The antibody covered a mostly looped surface on its target, a bacterial DUF2000 domain-containing protein. This surface combined the N-terminal stretch, where greasy and polar side chains mingle, with a neighboring patch around the end of a helix. All structures and binding effects described here were computed, and none was measured at the bench.

Target sequence: MYNENNEFLTVLSEVPTRCTIIMNSSLSGGLLANAIAVIALTAGRRHPVLLGEPLIDASGEAHPGLIPTGIPMLCTTQDDLQALRKAALEKGCDVIDFPVEGQKTKNYEEFLAITKDIPSEDMNYLGIALVGAKNKISKLTGKCEMIK

Starting antibody: VH: DVQLQESGPSLVKPSQTLSLTCSVTGDSITRVLWSWIRKFPGNRLEYMGFVDYAGKLNYNPSLKSRISITRDTSKNQYYLDLNSVTTEDTATYYCANGDFEYWGQGTLVTVSA VL: DIVLTQSPATLSVTPGNSVSLSCRASQSVQARLHWYQQKSHESPRLLIKYTSTRESGIPSRFSGSGSGTDFTLSINSVETEDFGMYFCQQHGYAPLTFGGGTKLEIK

The predicted pose of the binder on its target:
Amino acid sequence: MYNENNEFLTVLSEVPTRCTIIMNSSLSGGLLANAIAVIALTAGRRHPVLLGEPLIDASGEAHPGLIPTGIPMLCTTQDDLQALRKAALEKGCDVIDFPVEGQKTKNYEEFLAITKDIPSEDMNYLGIALVGAKNKISKLTGKCEMIK
Amino acid sequence: DVQLQESGPSLVKPSQTLSLTCSVTGDSITRVLWSWIRKFPGNRLEYMGFVDYAGKLNYNPSLKSRISITRDTSKNQYYLDLNSVTTEDTATYYCANGDFEYWGQGTLVTVSA
Amino acid sequence: DIVLTQSPATLSVTPGNSVSLSCRASQSVQARLHWYQQKSHESPRLLIKYTSTRESGIPSRFSGSGSGTDFTLSINSVETEDFGMYFCQQHGYAPLTFGGGTKLEIK
């Protein structure tokens, strides 16, 4: 049973078959790795259907299921991330975004506070995840480059 | 090629349960979410609830105590039960897919003594 | 519940002219706003999904725009077949809600 009134719906109109992460090409190293992990954690919480069945080993032990399709990891420019986010929403994808302020603030309370002062059109992102139909996401991300 | 068809009684007495079936062809009910919507006299549309691709339910809170949506994946059908109906439940009932791309033809259900 | 306020309630137009229909949401629904046409004795017909994505088979004279709380359906060069009711609907928050409709009629 879904939560009650006025909760944002994470369910999509059709079962998602792809999660792709697109990062700001300016990030590297540990900051890049951390931002990817944060985004992926939220994407998995919002879309548990992405995970596969448990892996059963030769001893009969169950290991937690993983995303069967993997997660393509791409990069693009700051300006393109904002445009990509808008386009993905208009194609019916869910977007998990990580505003740049997350790496500029000391704690989550400060992150929440500063975000309230930023209009959506002025947001800049460290990266985003797109969740939805494979063909829609492939078309949206066709110009993005692989992360090295 | 997706087609939806509502079926069920056109007349229901007050206090009884309204039961409708949506039969789906051309797509699997496990691929997308499926919804019930009704249109009252006077052109007001009301979302009633959906069942998603994993069988998880969402009901309009105004109906939560009276509504039940179930499905049978082997028949590719989903169902609406609305308990304890009154004349205020008289409406045209539609089934539709999750982004409302495809709608059934609608079935008028009149609640009258 | 998210309230969708459609304006105007009735819009009279001469065929050939262009019109815009408004839908305002009581809070942001991101891009999850859809537009439907319903003619007498017919089921609703999806025109535009996710703010701006035209459904297959819908003439190019229909377009959608907006974001967040303010959304517009535009019809360029209205044709006689376009007269009827137009509804917006949000899919961002439970429960899903519809606007009250705009009637497009011949002037």

H: and L: mark the antibody's heavy and light chains, and residues without a prefix belong to the target. Numbering runs sequentially along each chain rather than following an antibody scheme.

## Trial 1: Light-chain loops

L:Arg32→Tyr/L:Tyr93→His was predicted to bind far worse than the starting design. L:Arg32 had packed on Phe8, hydrogen-bonded to the Leu9 backbone and formed a salt bridge with Asp94, while L:Tyr93 lay along Asn6, Glu7 and Phe8. The variant could not be placed reliably, perhaps because both supports for Phe8 changed at once.

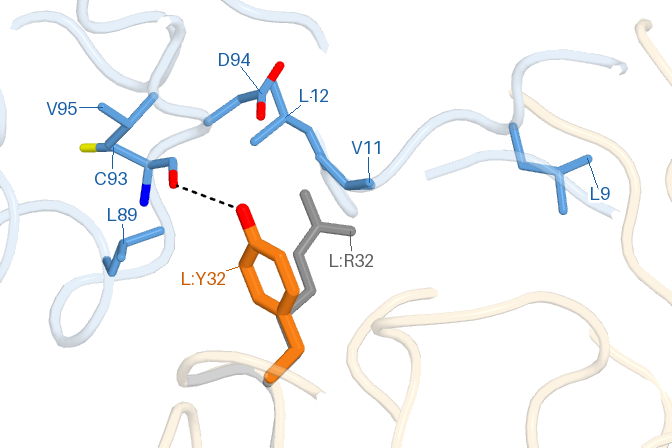
L:Arg32→Tyr near Leu9, Leu89 and Asp94, with the old side chain gray, the new one orange and target residues blue. In every panel, a dashed line is a polar contact in that particular model; only those that persist from model to model count as bonds in the text.

## Trial 2: Glycine and lysine

The calculation strongly disfavored H:Asn58→Gly/L:Arg32→Lys and found no trustworthy pose. H:Asn58 had made no lasting target contact, so suspicion fell on L:Arg32. Lysine keeps the charge but lacks arginine's flat, multi-donor tip, although the glycine could also have loosened its loop.

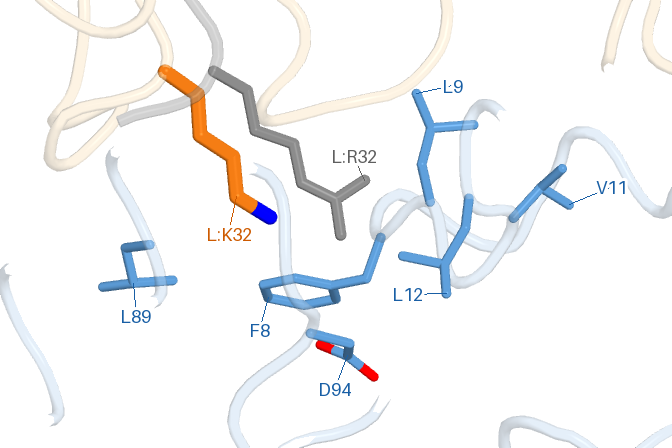
L:Arg32→Lys near Phe8, Leu9 and Asp94.

## Trial 3: Four loops at once

H:Leu33→Ser/H:Asp52→Leu/H:Asp99→Thr/L:Thr53→Tyr was expected to hurt badly. Originally, H:Leu33 held Ser13 through packing and a backbone hydrogen bond, H:Asp52 rested on Val11, H:Asp99 grazed Ser13, and L:Thr53 hydrogen-bonded to the Glu90 backbone. With no dependable pose afterward, no single edit could be blamed.

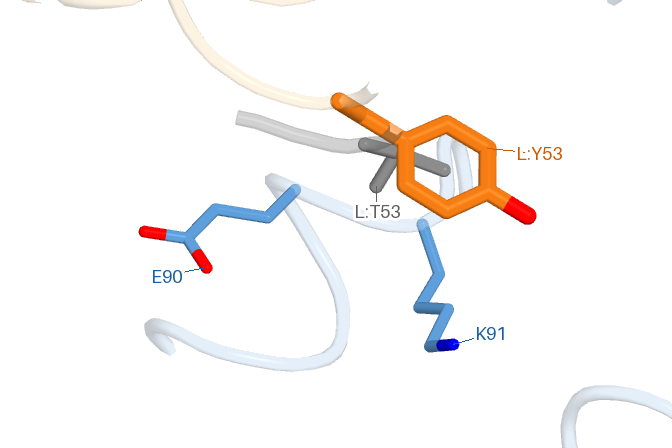
L:Thr53→Tyr beside Glu90 and Lys91.

## Trial 4: Neighbors in CDR-H2

H:Lys56→Asn/H:Leu57→Val was predicted to bind better. H:Lys56 had packed on Met1, and H:Leu57 had no steady partner. Their replacements only brushed the target, H:Asn56 at Tyr2 and Asn3 and H:Val57 at Asn3.

The new contacts arose next door: H:Phe50 packed on Asn3, H:Asp52 hydrogen-bonded to it, and H:Asn58 bonded to its backbone. The shorter side chains may have let the target's N-terminus settle against the loop. Both edits were carried forward.

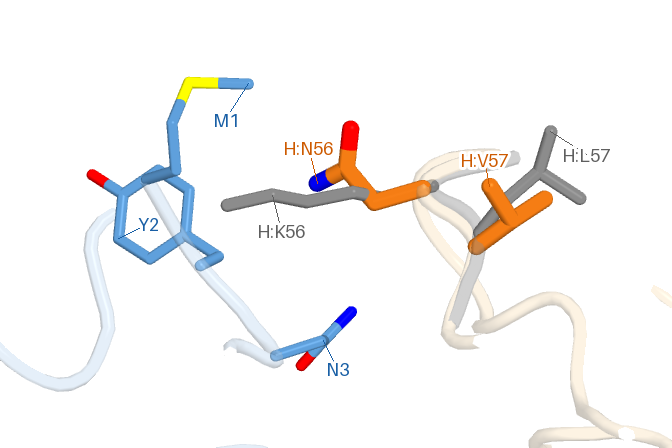
H:Lys56→Asn/H:Leu57→Val beside Met1, Tyr2 and Asn3.

## Trial 5: CDR-H1 and CDR-H2

H:Arg31→Leu/H:Asn58→Gly was heavily disfavored by the calculation relative to the best design so far, and its placement was uncertain. H:Arg31 had bonded to Val15 backbone to backbone, which leucine could also do. H:Asn58, however, now hydrogen-bonded to Asn5 and the Asn3 backbone, so removing its side chain plausibly released the N-terminus.

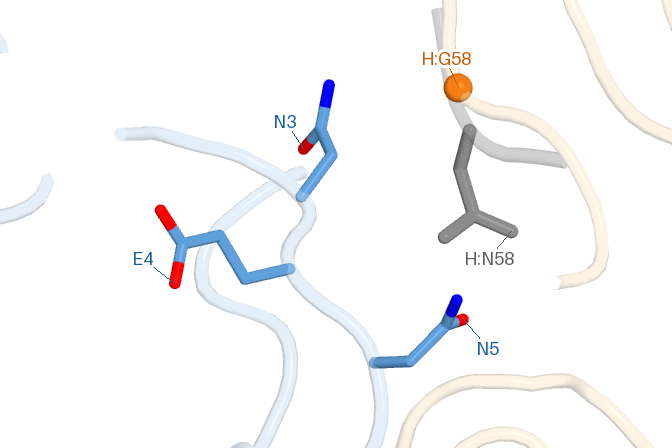
H:Asn58→Gly near Asn3, Glu4 and Asn5, with the variant laid onto the earlier design's pose.

## Trial 6: Edits on both chains

The calculation favored H:Trp34→Arg/H:Phe100→Tyr/L:His91→Leu/L:Ala94→Leu. Neither heavy-chain position touched the target steadily before or after, and L:91 merely grazed Leu9 in both forms. L:Ala94 had packed on Asn5 and Leu9 and made a backbone bond with Asn6, whereas L:Leu94 packed on Tyr2 and Leu9.

H:Phe50 and H:Asp52 switched from Asn3 to Tyr2, and H:Asp52 left Val11. The larger leucine may have helped form a hydrophobic seat for the Tyr2 ring, though its effect was not isolated. All four edits were kept.

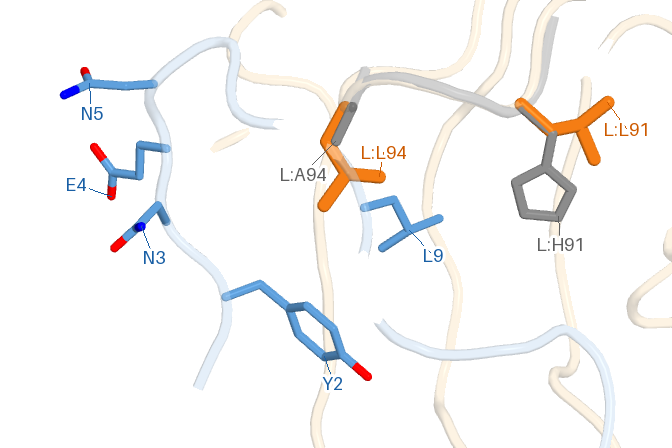
L:Ala94→Leu/L:His91→Leu near Tyr2, Asn5 and Leu9.

## Trial 7: Facing the helix

With L:Gln30→Val/L:Ser52→His, the antibody was predicted to bind much worse. L:Val30 preserved the packing on Phe8 and reached Leu89, which L:Ala31 stopped touching. L:His52 only skimmed Glu90, where serine had made a hydrogen bond. That spot may suit a small hydroxyl better than a ring, but contacts gained elsewhere left the size of the drop partly unexplained.

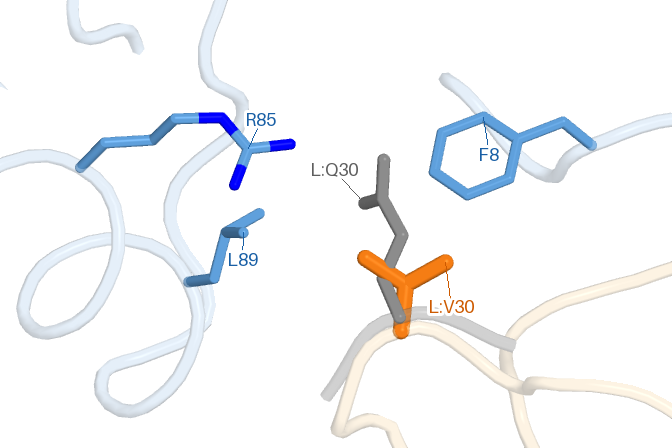
L:Gln30→Val near Phe8, Arg85 and Leu89.

## Trial 8: Larger aromatics

H:Tyr53→Trp/H:Asp99→Tyr was expected to hurt substantially. H:Tyr53 had packed on Val11, Glu14, Val15, Pro16 and Val49 and hydrogen-bonded to the Leu12 backbone. Tryptophan, bulkier and without a hydroxyl, packed on Leu12 but lost that bond, along with Val11 and Val49.

H:Tyr99 traded aspartate's hydrogen bond with Ser13 for packing on Ser13 and Glu14 and bonds to Glu14 and Lys136. Those additions apparently could not replace the original fit.

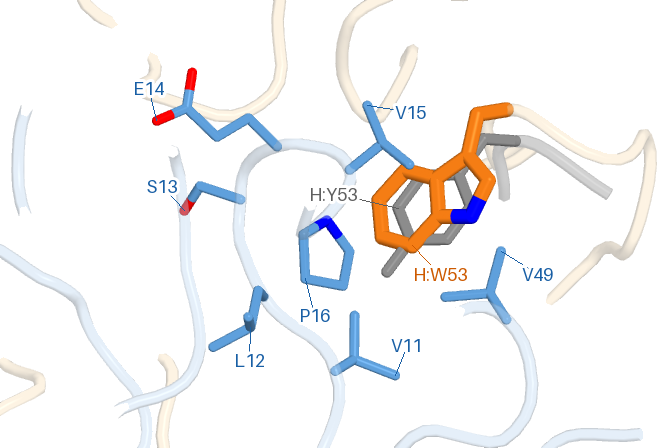
H:Tyr53→Trp among Val11, Leu12, Pro16 and Val49.

## Trial 9: Around Phe8

L:Arg32→Lys/L:Tyr93→Val was predicted to bind worse. Lysine retained the bond to the Leu9 backbone and escaped arginine's like-charge encounter with Arg46, but gave up Phe8 and the Asp94 salt bridge. L:Val93 still touched Asn6 and Phe8 but no longer reached Glu7. Thinner coverage of this stretch was a likely cost.

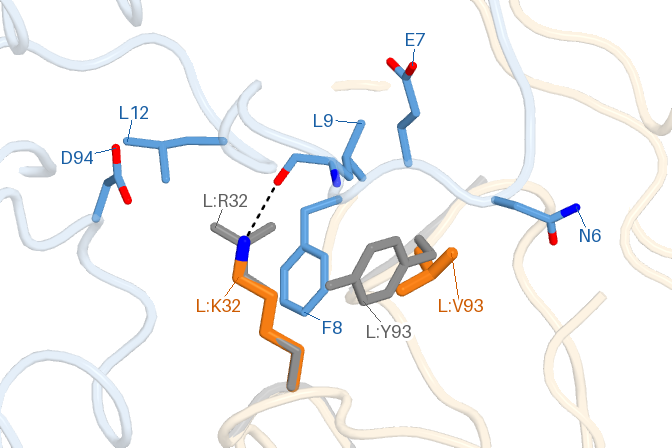
L:Tyr93→Val/L:Arg32→Lys near Glu7, Phe8, Leu9 and Asp94.

## Trial 10: Revisiting H:34 and L:91

H:Arg34→Gln/L:Leu91→His left predicted binding about the same. H:34 still had no stable target contact, while histidine exchanged a glancing touch on Leu9 for a hydrogen bond to Ser13. The pose shifted: L:Gly92 and L:Leu94 picked up Val11 as H:Leu33 and H:Tyr53 released it, and L:Gln30 left Phe8. Gains and losses seemed to cancel, and the edits were not kept.

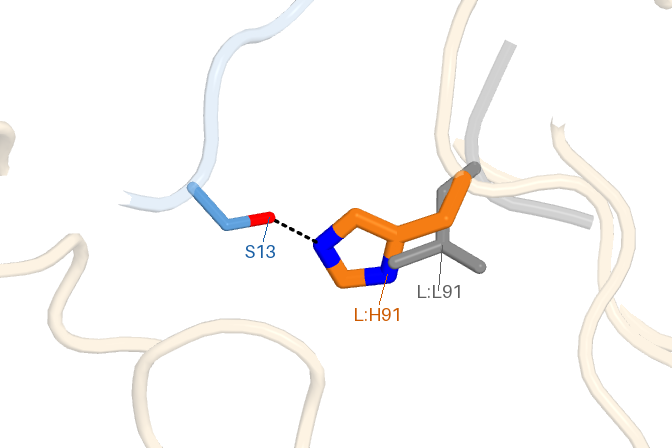
L:Leu91→His beside Ser13.

## Trial 11: A little more bulk

The calculation disfavored H:Val32→Leu/L:Gly92→Ser. H:Leu32 touched Glu14 but not valine's other partner, Ser13. L:Ser92 kept glycine's backbone bond with Leu9 and added packing on Phe8, yet its neighbor L:Tyr93 lost Asn6 and Glu7. A side chain at L:92 may have nudged the loop out of place.

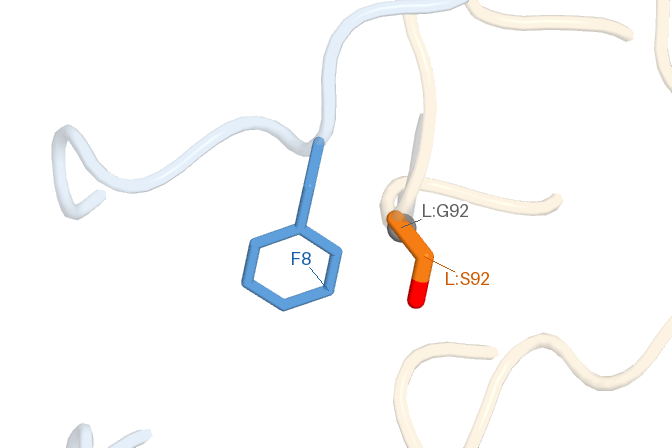
L:Gly92→Ser beside Phe8.

## Trial 12: An earlier pair revisited

H:Arg31→Leu/H:Asn58→Gly, the pair from trial 5, was now predicted to bind better than the best design so far. H:Leu31 kept the backbone bond to Val15 while giving up a salt bridge with Glu14. H:Gly58 scarcely touched Tyr2, but H:Val57 gained a backbone bond to that residue and packed on Met1. H:Asp52 recovered Val11, and L:Arg32 lost both its Asp94 salt bridge and its proximity to Arg46.

Context probably explained the reversal. In trial 5, H:Asn58 had hydrogen bonds to lose, whereas here it merely packed on Tyr2, and removing it may have let the backbones meet. Both edits were carried forward.

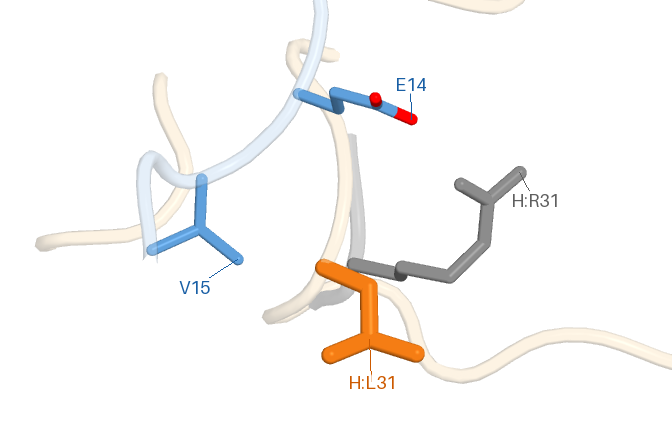
H:Arg31→Leu beside Glu14 and Val15.

## Trial 13: Near Val11 and Ser13

H:Phe50→Trp/H:Gly98→Leu was expected to hurt severely. Tryptophan packed on Tyr2 and Val11 as phenylalanine had, while H:Leu98 lost glycine's faint touch on Ser13. The pose moved, separating H:Asp52 from Val11 and H:Val57 from Met1 and breaking H:Tyr53's bond to the Leu12 backbone. Added bulk at either position could have displaced the target.

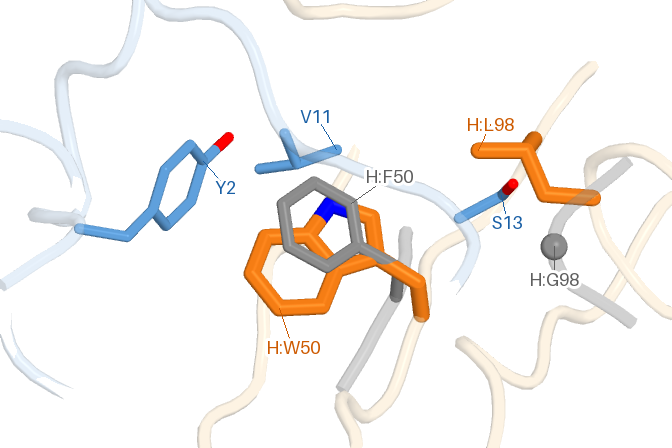
H:Phe50→Trp/H:Gly98→Leu near Tyr2, Val11 and Ser13.

## Trial 14: Four starting residues restored

H:Leu31→Arg/H:Gly58→Asn/H:Tyr100→Phe/L:Leu94→Ala was predicted to bind worse. H:Arg31 regained the Glu14 salt bridge, and L:Ala94 swapped packing on Leu9 for backbone bonds with Asn6 and Glu7. H:Asn58 only grazed Asn3, and H:100 still made no steady contact.

Meanwhile, H:Phe50 lost Tyr2, and H:Val57 lost both Met1 and Tyr2. The hold on these first residues seemed to matter more than the restored polar contacts.

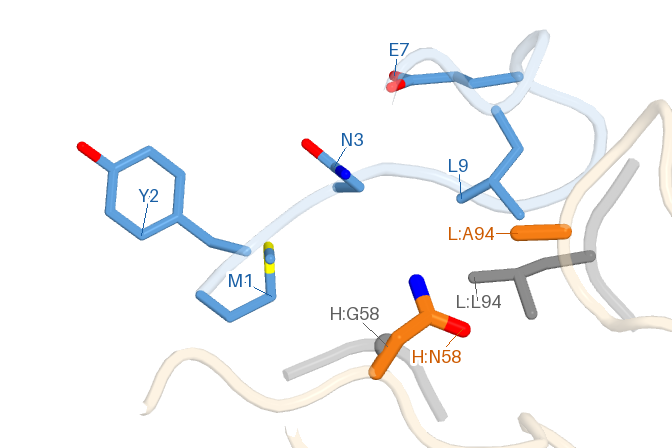
L:Leu94→Ala/H:Gly58→Asn near Met1, Tyr2, Glu7 and Leu9.

## The final design

The best design overall came from trial 12 and combined the edits of trials 4, 6 and 12. It had a confidently modelled interface and was predicted to bind far better than the start.

Final antibody: VH: DVQLQESGPSLVKPSQTLSLTCSVTGDSITLVLRSWIRKFPGNRLEYMGFVDYAGNVGYNPSLKSRISITRDTSKNQYYLDLNSVTTEDTATYYCANGDYEYWGQGTLVTVSA VL: DIVLTQSPATLSVTPGNSVSLSCRASQSVQARLHWYQQKSHESPRLLIKYTSTRESGIPSRFSGSGSGTDFTLSINSVETEDFGMYFCQQLGYLPLTFGGGTKLEIK

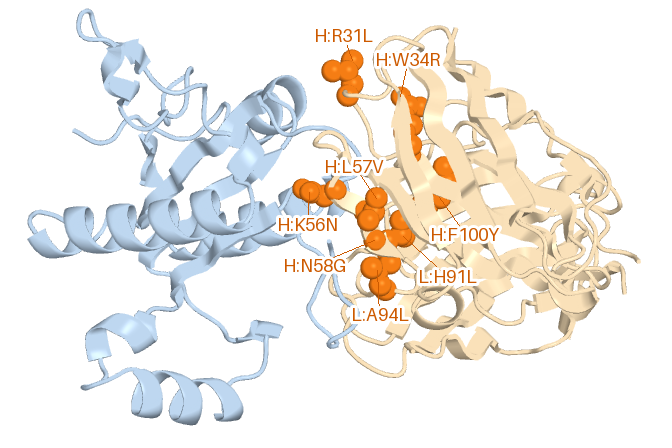
The whole final complex, with the target pale blue, the binder pale orange and side chains that differ from the start shown as orange spheres.

## What this target wants

The predictions favored a binder that followed the N-terminal stretch with backbone hydrogen bonds: H:Val57 to Tyr2, L:Gly92 to Leu9, H:Leu33 to Ser13 and H:Leu31 to Val15. Around them, the favored design placed aromatic H:Phe50 and polar H:Asp52 against Tyr2 and Val11, and hydrophobic L:Leu94 on Leu9. Glycine at H:58 was favored only once Tyr2 lay against CDR-H2.

The calculation also preferred keeping arginine at L:32 and tyrosine at L:93 around Phe8, tyrosine at H:53 for both packing and its bond to Leu12, and small hydroxyl side chains at L:52 and L:53 for Glu90. Because edits always came in groups, these preferences remained inferences.

Changes to avoid, by the same predictions, included tryptophan at H:50 or H:53, extra bulk at L:Gly92 or H:Gly98, and large rings facing Glu90 from L:52 or L:53. Salt bridges to Glu14 and Asp94 appeared dispensable, so the modelled results favored a close fit along the chain over added charge pairs.